# Side-chain swaps in a minibinder against the PRC barrel domain of RimM

The target is the PRC barrel domain of ribosome maturation factor RimM from *Mycobacterium marinum*.

Target sequence: EPDTYYDHQLEGLRVRTTAGQDVGVVAEVLHTGAGELLAVKCDSGEVLVPFVGAIVTSVSLDDRILEIDPPDGL

Starting minibinder sequence: GPRKIRIEGNRKRMIKGIKKMIKKAKRLEKAGPTDPDKYFSKFERLLVQFKRYEKIKKSPKPMKLIIKYLKRLLAVLKA

All structures and effects on binding described here are computed predictions, plausible estimates that have not been measured.

## The first helix and the target loops around A34 and V52

The first variant carries the swap I7L, in the binder's first helix, and scores about level with the starting design. Isoleucine makes a main-chain hydrogen bond with target D3 and rests against target D3, F51, V52 and G53. Leucine preserves all of this except the contact with G53. The two side chains have the same size and differ in their branching, so the site appears to accept either hydrophobic shape. A swap enters the parent sequence, the best design so far, only if it improves on it, and I7 therefore stays.

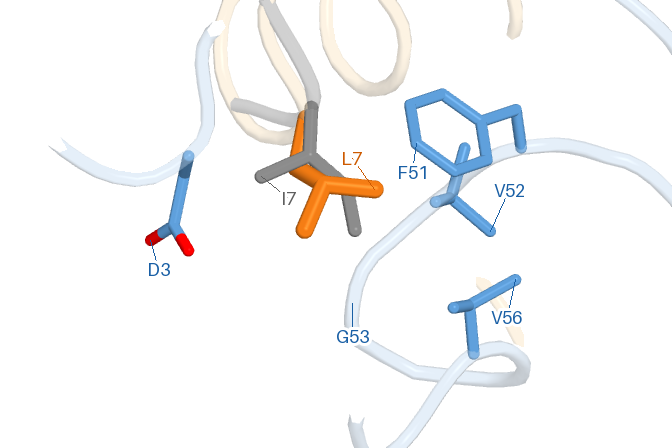
The I7L swap, with the old side chain in gray, the new one in orange, and target D3, F51, V52, G53 and V56 in blue. Dashes in these pictures mark polar contacts in a single prediction; the discussion ignores those that don't recur across predictions.

The double swap R11V/R13K, in the same helix, leaves predicted binding essentially unchanged. Valine at binder position 11 touches target V52, as the arginine does. At position 13, lysine gives up the salt bridge with target E36 and lies against target A34 and G35. Farther away, binder Q49 and R52 lose their hydrogen bonds to the backbone of target L48 and G73. The new packing may offset these polar losses, but the effects of the two swaps cannot be separated, and neither is kept.

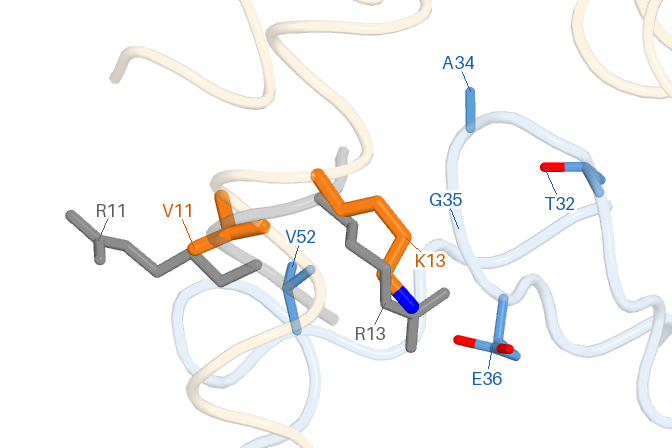
The R11V/R13K swaps beside target T32, A34, G35, E36 and V52.

With G17R, farther along the first helix, the modelled interaction is neither stronger nor weaker. Glycine only grazes target A34, whereas arginine settles against it. Elsewhere, binder R72 comes into contact with target D72, and binder R3 loses its main-chain hydrogen bond with target D7. An alanine offers little surface and no complementary charge, which may be why the long basic side chain brings no net benefit. The parent sequence retains glycine.

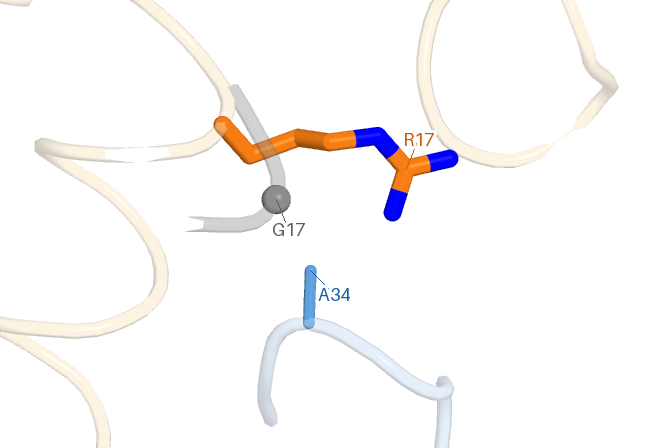
The G17R swap next to target A34.

## The later helices and the target surface around L48

The F50R variant, altered in the binder's third helix, is predicted to bind more tightly than the parent sequence. Phenylalanine has no consistent partner on the target. Arginine reaches target E46, on a strand of the barrel, lying against it and forming a salt bridge. The likely source of the gain is that an aromatic group unused by the interface gives way to a positive charge within reach of a carboxylate. F50R is carried forward.

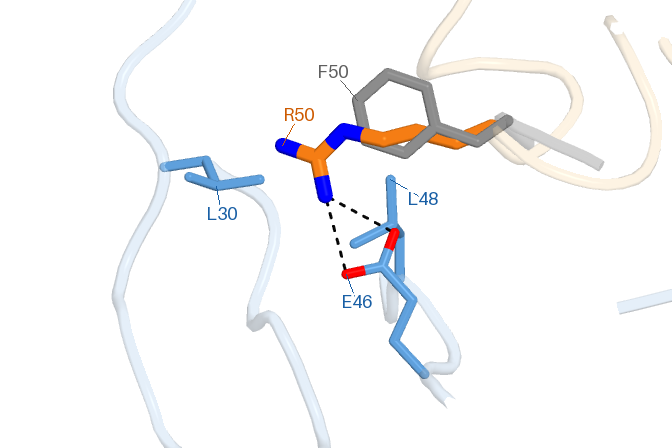
The F50R swap with target L30, E46 and L48.

In the fourth helix, L73M makes no appreciable difference to predicted binding. Leucine sits at the margin of target P50 and I55, while the more flexible methionine makes fuller contact with P50. Binder R13 also picks up a contact with target G35. Methionine is a reasonable partner for a nonpolar proline ring, but the added packing seems too modest to matter, and L73 remains.

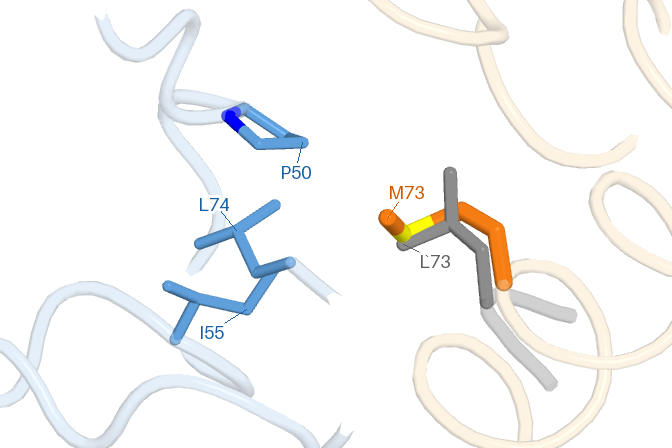
The L73M swap near target P50, I55 and L74.

Q49W, in the loop between the second and third helices, scores below the parent sequence. Glutamine lies against target L48 and hydrogen bonds to its backbone, whereas tryptophan finds no lasting contact with the target. Binder R52 gains packing against target G73, but binder V76 parts from target I55. A slender amide is well suited to pairing with the exposed backbone of a strand, and the bulky indole probably cannot take up the same position. Glutamine is retained.

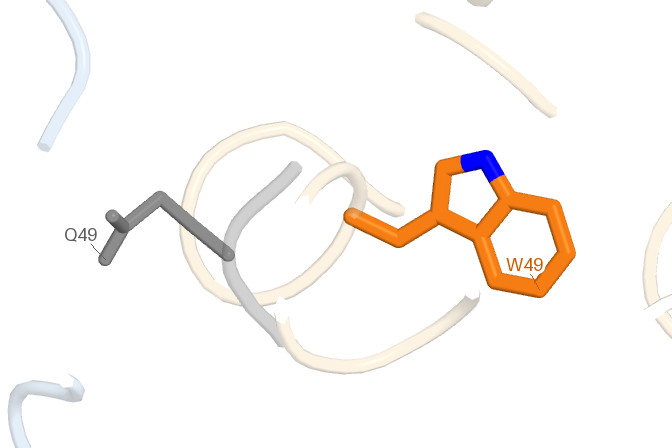
The Q49W swap, with the old binder superimposed on the new pose and no target residue near enough to be drawn.

## The N-terminal loop and the target around Y5 and H31

The I5M variant, changed in the binder's N-terminal loop, is predicted to bind about as well as the parent sequence. Isoleucine makes a main-chain hydrogen bond with target Y5 and sits among target V29, H31, E36 and F51. Methionine keeps the hydrogen bond and most of these neighbours, exchanging H31 for target D7 and L10. Either nonpolar side chain seems to fill the site adequately, and the longer reach of methionine may be offset by the cost of ordering it. The swap is not adopted.

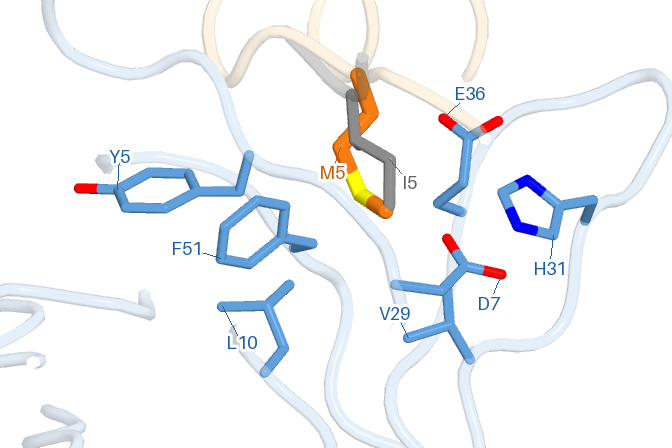
The I5M swap among target Y5, D7, L10, V29, H31, E36 and F51.

Nearby in the same loop, R3H also scores on a par with the parent sequence. In this comparison arginine only brushes target Y5 and Y6, while histidine leans on target H31 and forms a main-chain hydrogen bond with target D7. That bond needs no particular side chain, and arginine makes it in the starting design. Contacts so close to the chain end may form and break readily while contributing little. R3 stays in place.

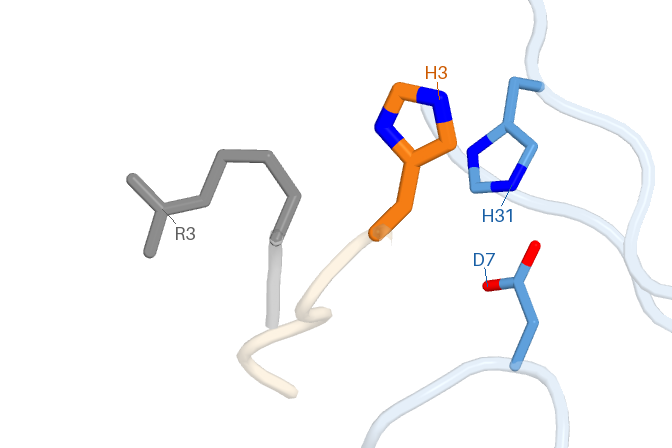
The R3H swap with target D7 and H31.

## The third and fourth helices

The modelled interaction gets weaker with R50K, in the third helix. Arginine packs against target E46 and forms a salt bridge with it, but lysine does neither and has only a glancing contact with target L48. A new contact between binder R13 and target G35 does not make up the difference. Positive charge alone thus appears insufficient at position 50. Arginine's greater length and broad guanidinium group probably let it engage a carboxylate that both lysine and phenylalanine miss, and the parent sequence keeps it.

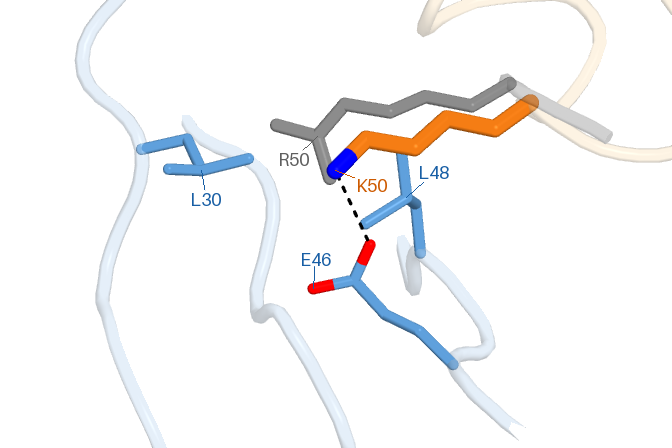
The R50K swap with target L30, E46 and L48.

A75P, in the fourth helix, has no clear effect on predicted binding. Neither alanine nor proline holds a contact with the target, although binder L46 loses its contact with target L37 in the variant. Proline ordinarily disturbs a helix because it lacks a backbone amide hydrogen, and it may be tolerated here because the position is close to the C terminus. The swap is not carried forward.

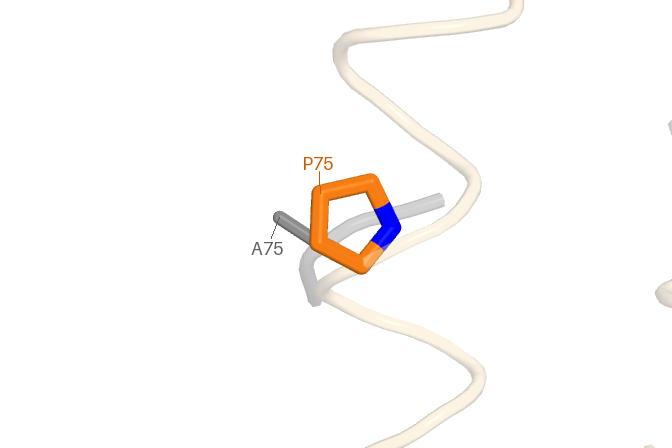
The A75P swap, with no target residue close enough to be shown.

## The N-terminal loop along target D3 to D7

The R6S variant, altered just before the first helix, scores above the parent sequence. Arginine rests on target T4, whereas serine only skims target D3 and T4. Elsewhere, binder Y69 gains a contact with target L74, and binder L46 loses one with target L37. These contacts do not readily explain the gain. One possibility is that a small residue eases the turn from loop to helix between binder I5 and I7, both of which hydrogen bond to the target's main chain. R6S joins F50R in the parent sequence.

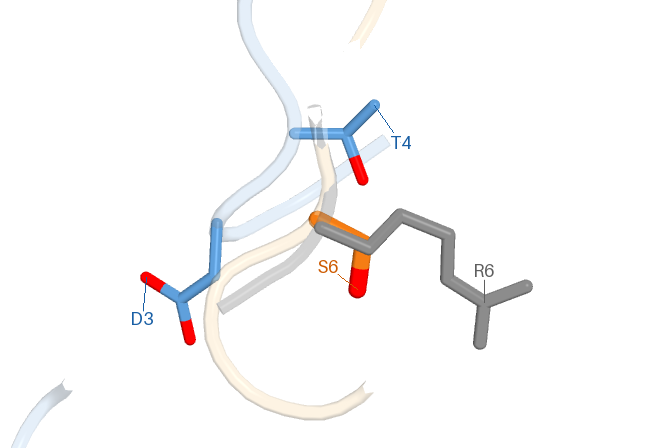
The R6S swap beside target D3 and T4.

On this new background, R3H again leaves the modelled interaction about as strong as before. Here arginine has a main-chain hydrogen bond with target D7, and both touches and hydrogen bonds to target H31. Histidine reproduces these interactions and adds a hydrogen bond to target E36. Polar groups must give up water to pair with each other, which may explain why the extra bond yields no advantage. Histidine is again left out.

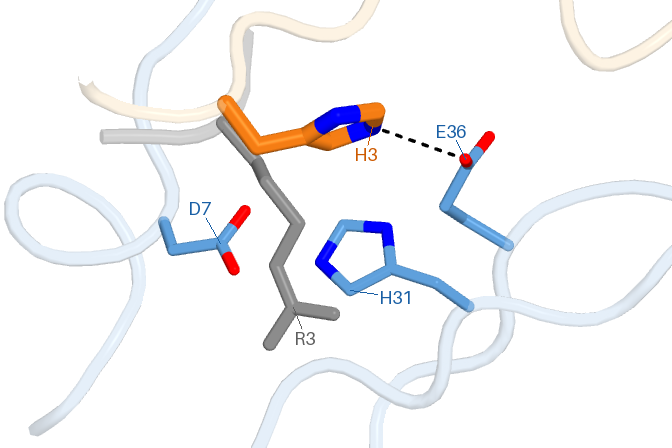
The R3H swap with target D7, H31 and E36.

## The binder surface facing target L48 to V52

Q49I, in the loop after the second helix, is predicted to bind much more weakly than the parent sequence. Glutamine's hydrogen bond to the backbone of target L48 disappears, along with its packing against that residue. Isoleucine instead touches target L74, which loses its contact with binder Y69. The isoleucine side chain cannot form hydrogen bonds, and its branching close to the backbone may also strain the loop. Together with Q49W, this suggests that the site depends on both the shape and the polarity of glutamine. The hydrogen bond is unlikely to be the whole explanation, since R11V/R13K loses it without a net penalty. Q49 is kept.

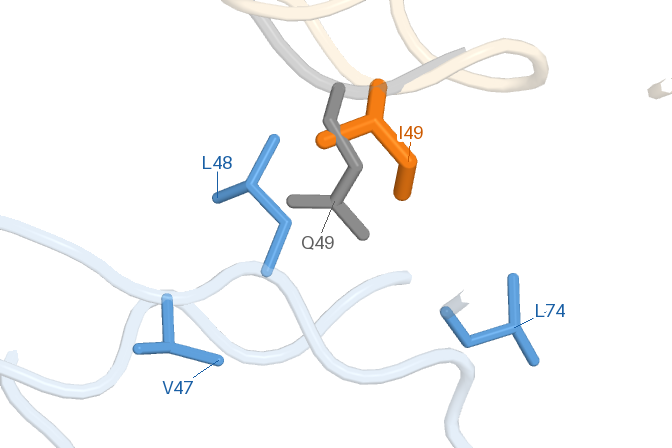
The Q49I swap near target V47, L48 and L74.

With L77V, near the end of the fourth helix, the modelled interaction gets stronger. Both leucine and valine lie against target V52. The only other changes are losses, as binder R11 leaves target V52 and binder M14 leaves target G35, so the contacts do not account for the result. The shorter side chain may simply fit this nonpolar patch more comfortably. L77V becomes part of the parent sequence.

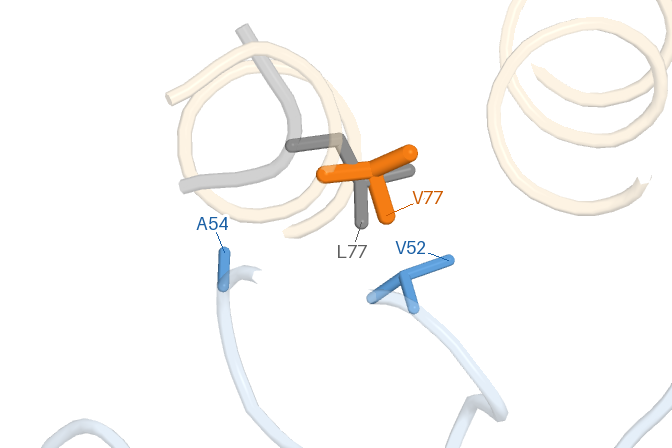
The L77V swap with target V52 and A54.

## The rim of the interface around target T4 and H31 to E36

R3G/F43G removes side chains from the N-terminal loop and the second helix, and the variant is predicted to bind more tightly. Binder R3 touches target H31 and binder F43 touches target T32, whereas G3 only grazes target Y5 and Y6, and G43 scarcely reaches T32. The first helix, meanwhile, engages more fully: binder R11 regains target V52, and binder M14 recovers both its contact with target G35 and its main-chain hydrogen bond with target A34. Removing bulk at the rim may allow this helix to seat better, although neither swap can be credited alone. Both are carried forward.

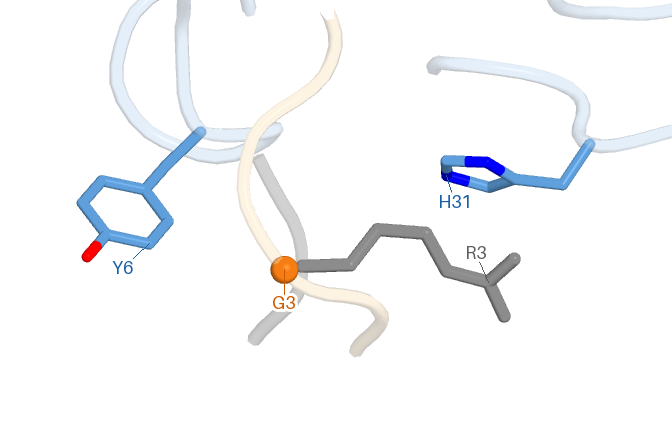
The R3G swap beside target Y6 and H31.

The S6A/Y69E variant, changed in the N-terminal loop and the fourth helix, scores about the same as the parent sequence. In this comparison serine rests on target T4, as does alanine. Tyrosine lightly touches target G73 and L74, while glutamate has no persistent partner. Binder L46 gains a contact with target T32, binder M14 loses its hydrogen bond with target A34, and binder Q49 loses contact with target L74. Unless the two swaps offset each other, small size seems to matter more at position 6 than the serine hydroxyl does. Neither is adopted.

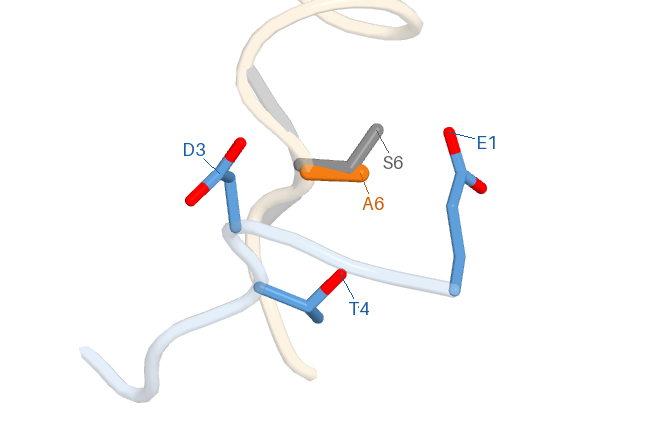
The S6A swap with target E1, D3 and T4.

Predicted binding holds steady with R13A, in the first helix. Alanine cannot form arginine's salt bridge with target E36 and makes only faint contact with target A34 and G35. Elsewhere, binder I5 gains a contact with target L10 and binder L46 one with target T32, while binder M14 loses its hydrogen bond with target A34. As with R11V/R13K, the salt bridge goes at no evident cost, which suggests that it contributes less than the one at position 50. The parent sequence keeps R13.

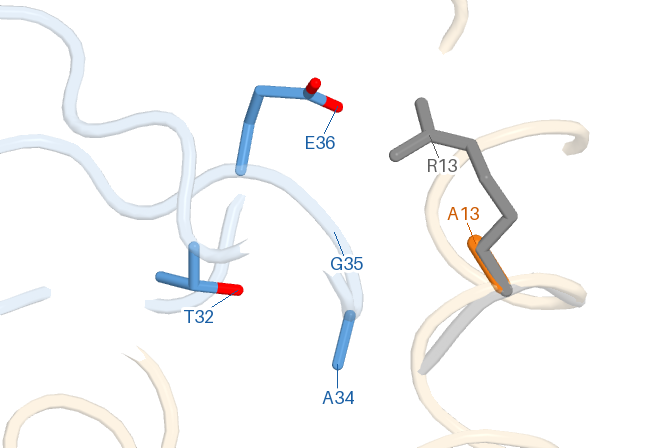
The R13A swap near target T32, A34, G35 and E36.

## The interface as a whole

The best design overall is R3G/R6S/F43G/F50R/L77V, which scores far above the starting design and has a confidently predicted interface.

Its sequence is: GPGKISIEGNRKRMIKGIKKMIKKAKRLEKAGPTDPDKYFSKGERLLVQRKRYEKIKKSPKPMKLIIKYLKRLLAVVKA

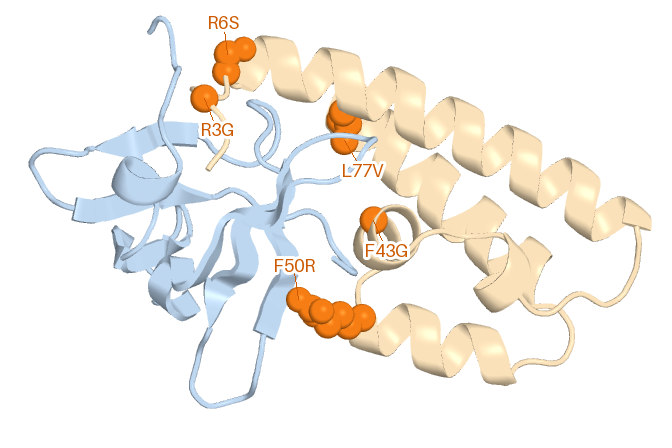
The whole final complex, with the target in pale blue, the binder in pale orange and the side chains that differ from the start as orange spheres.

The clearest predicted preferences lie along the target strand that carries E46 and L48. Here the predictions favor glutamine at binder position 49, packed against L48 and hydrogen bonded to its backbone, and arginine at position 50, paired with E46.

A second part of the interface combines main-chain pairing with nonpolar packing. Binder positions 5 and 7 hydrogen bond to target Y5 and D3 and place hydrophobic side chains around target F51, with methionine at 5 or leucine at 7 serving about as well as isoleucine. Against target V52, valine is favored over leucine at binder position 77. Binder N10 and R52 add hydrogen bonds to the target backbone, and binder M14, L46, L47 and V76 add nonpolar packing, although no variant tests these positions.

At the rim, the predictions favor small residues: serine, or perhaps alanine, at binder position 6, and glycines at 3 and 43 taken together. The salt bridge at position 13 appears dispensable, and extra contacts at 3, 17 or 73 bring no predicted gain. The choices that the predictions argue against are phenylalanine or lysine at position 50, and tryptophan or, above all, isoleucine in place of the glutamine at position 49.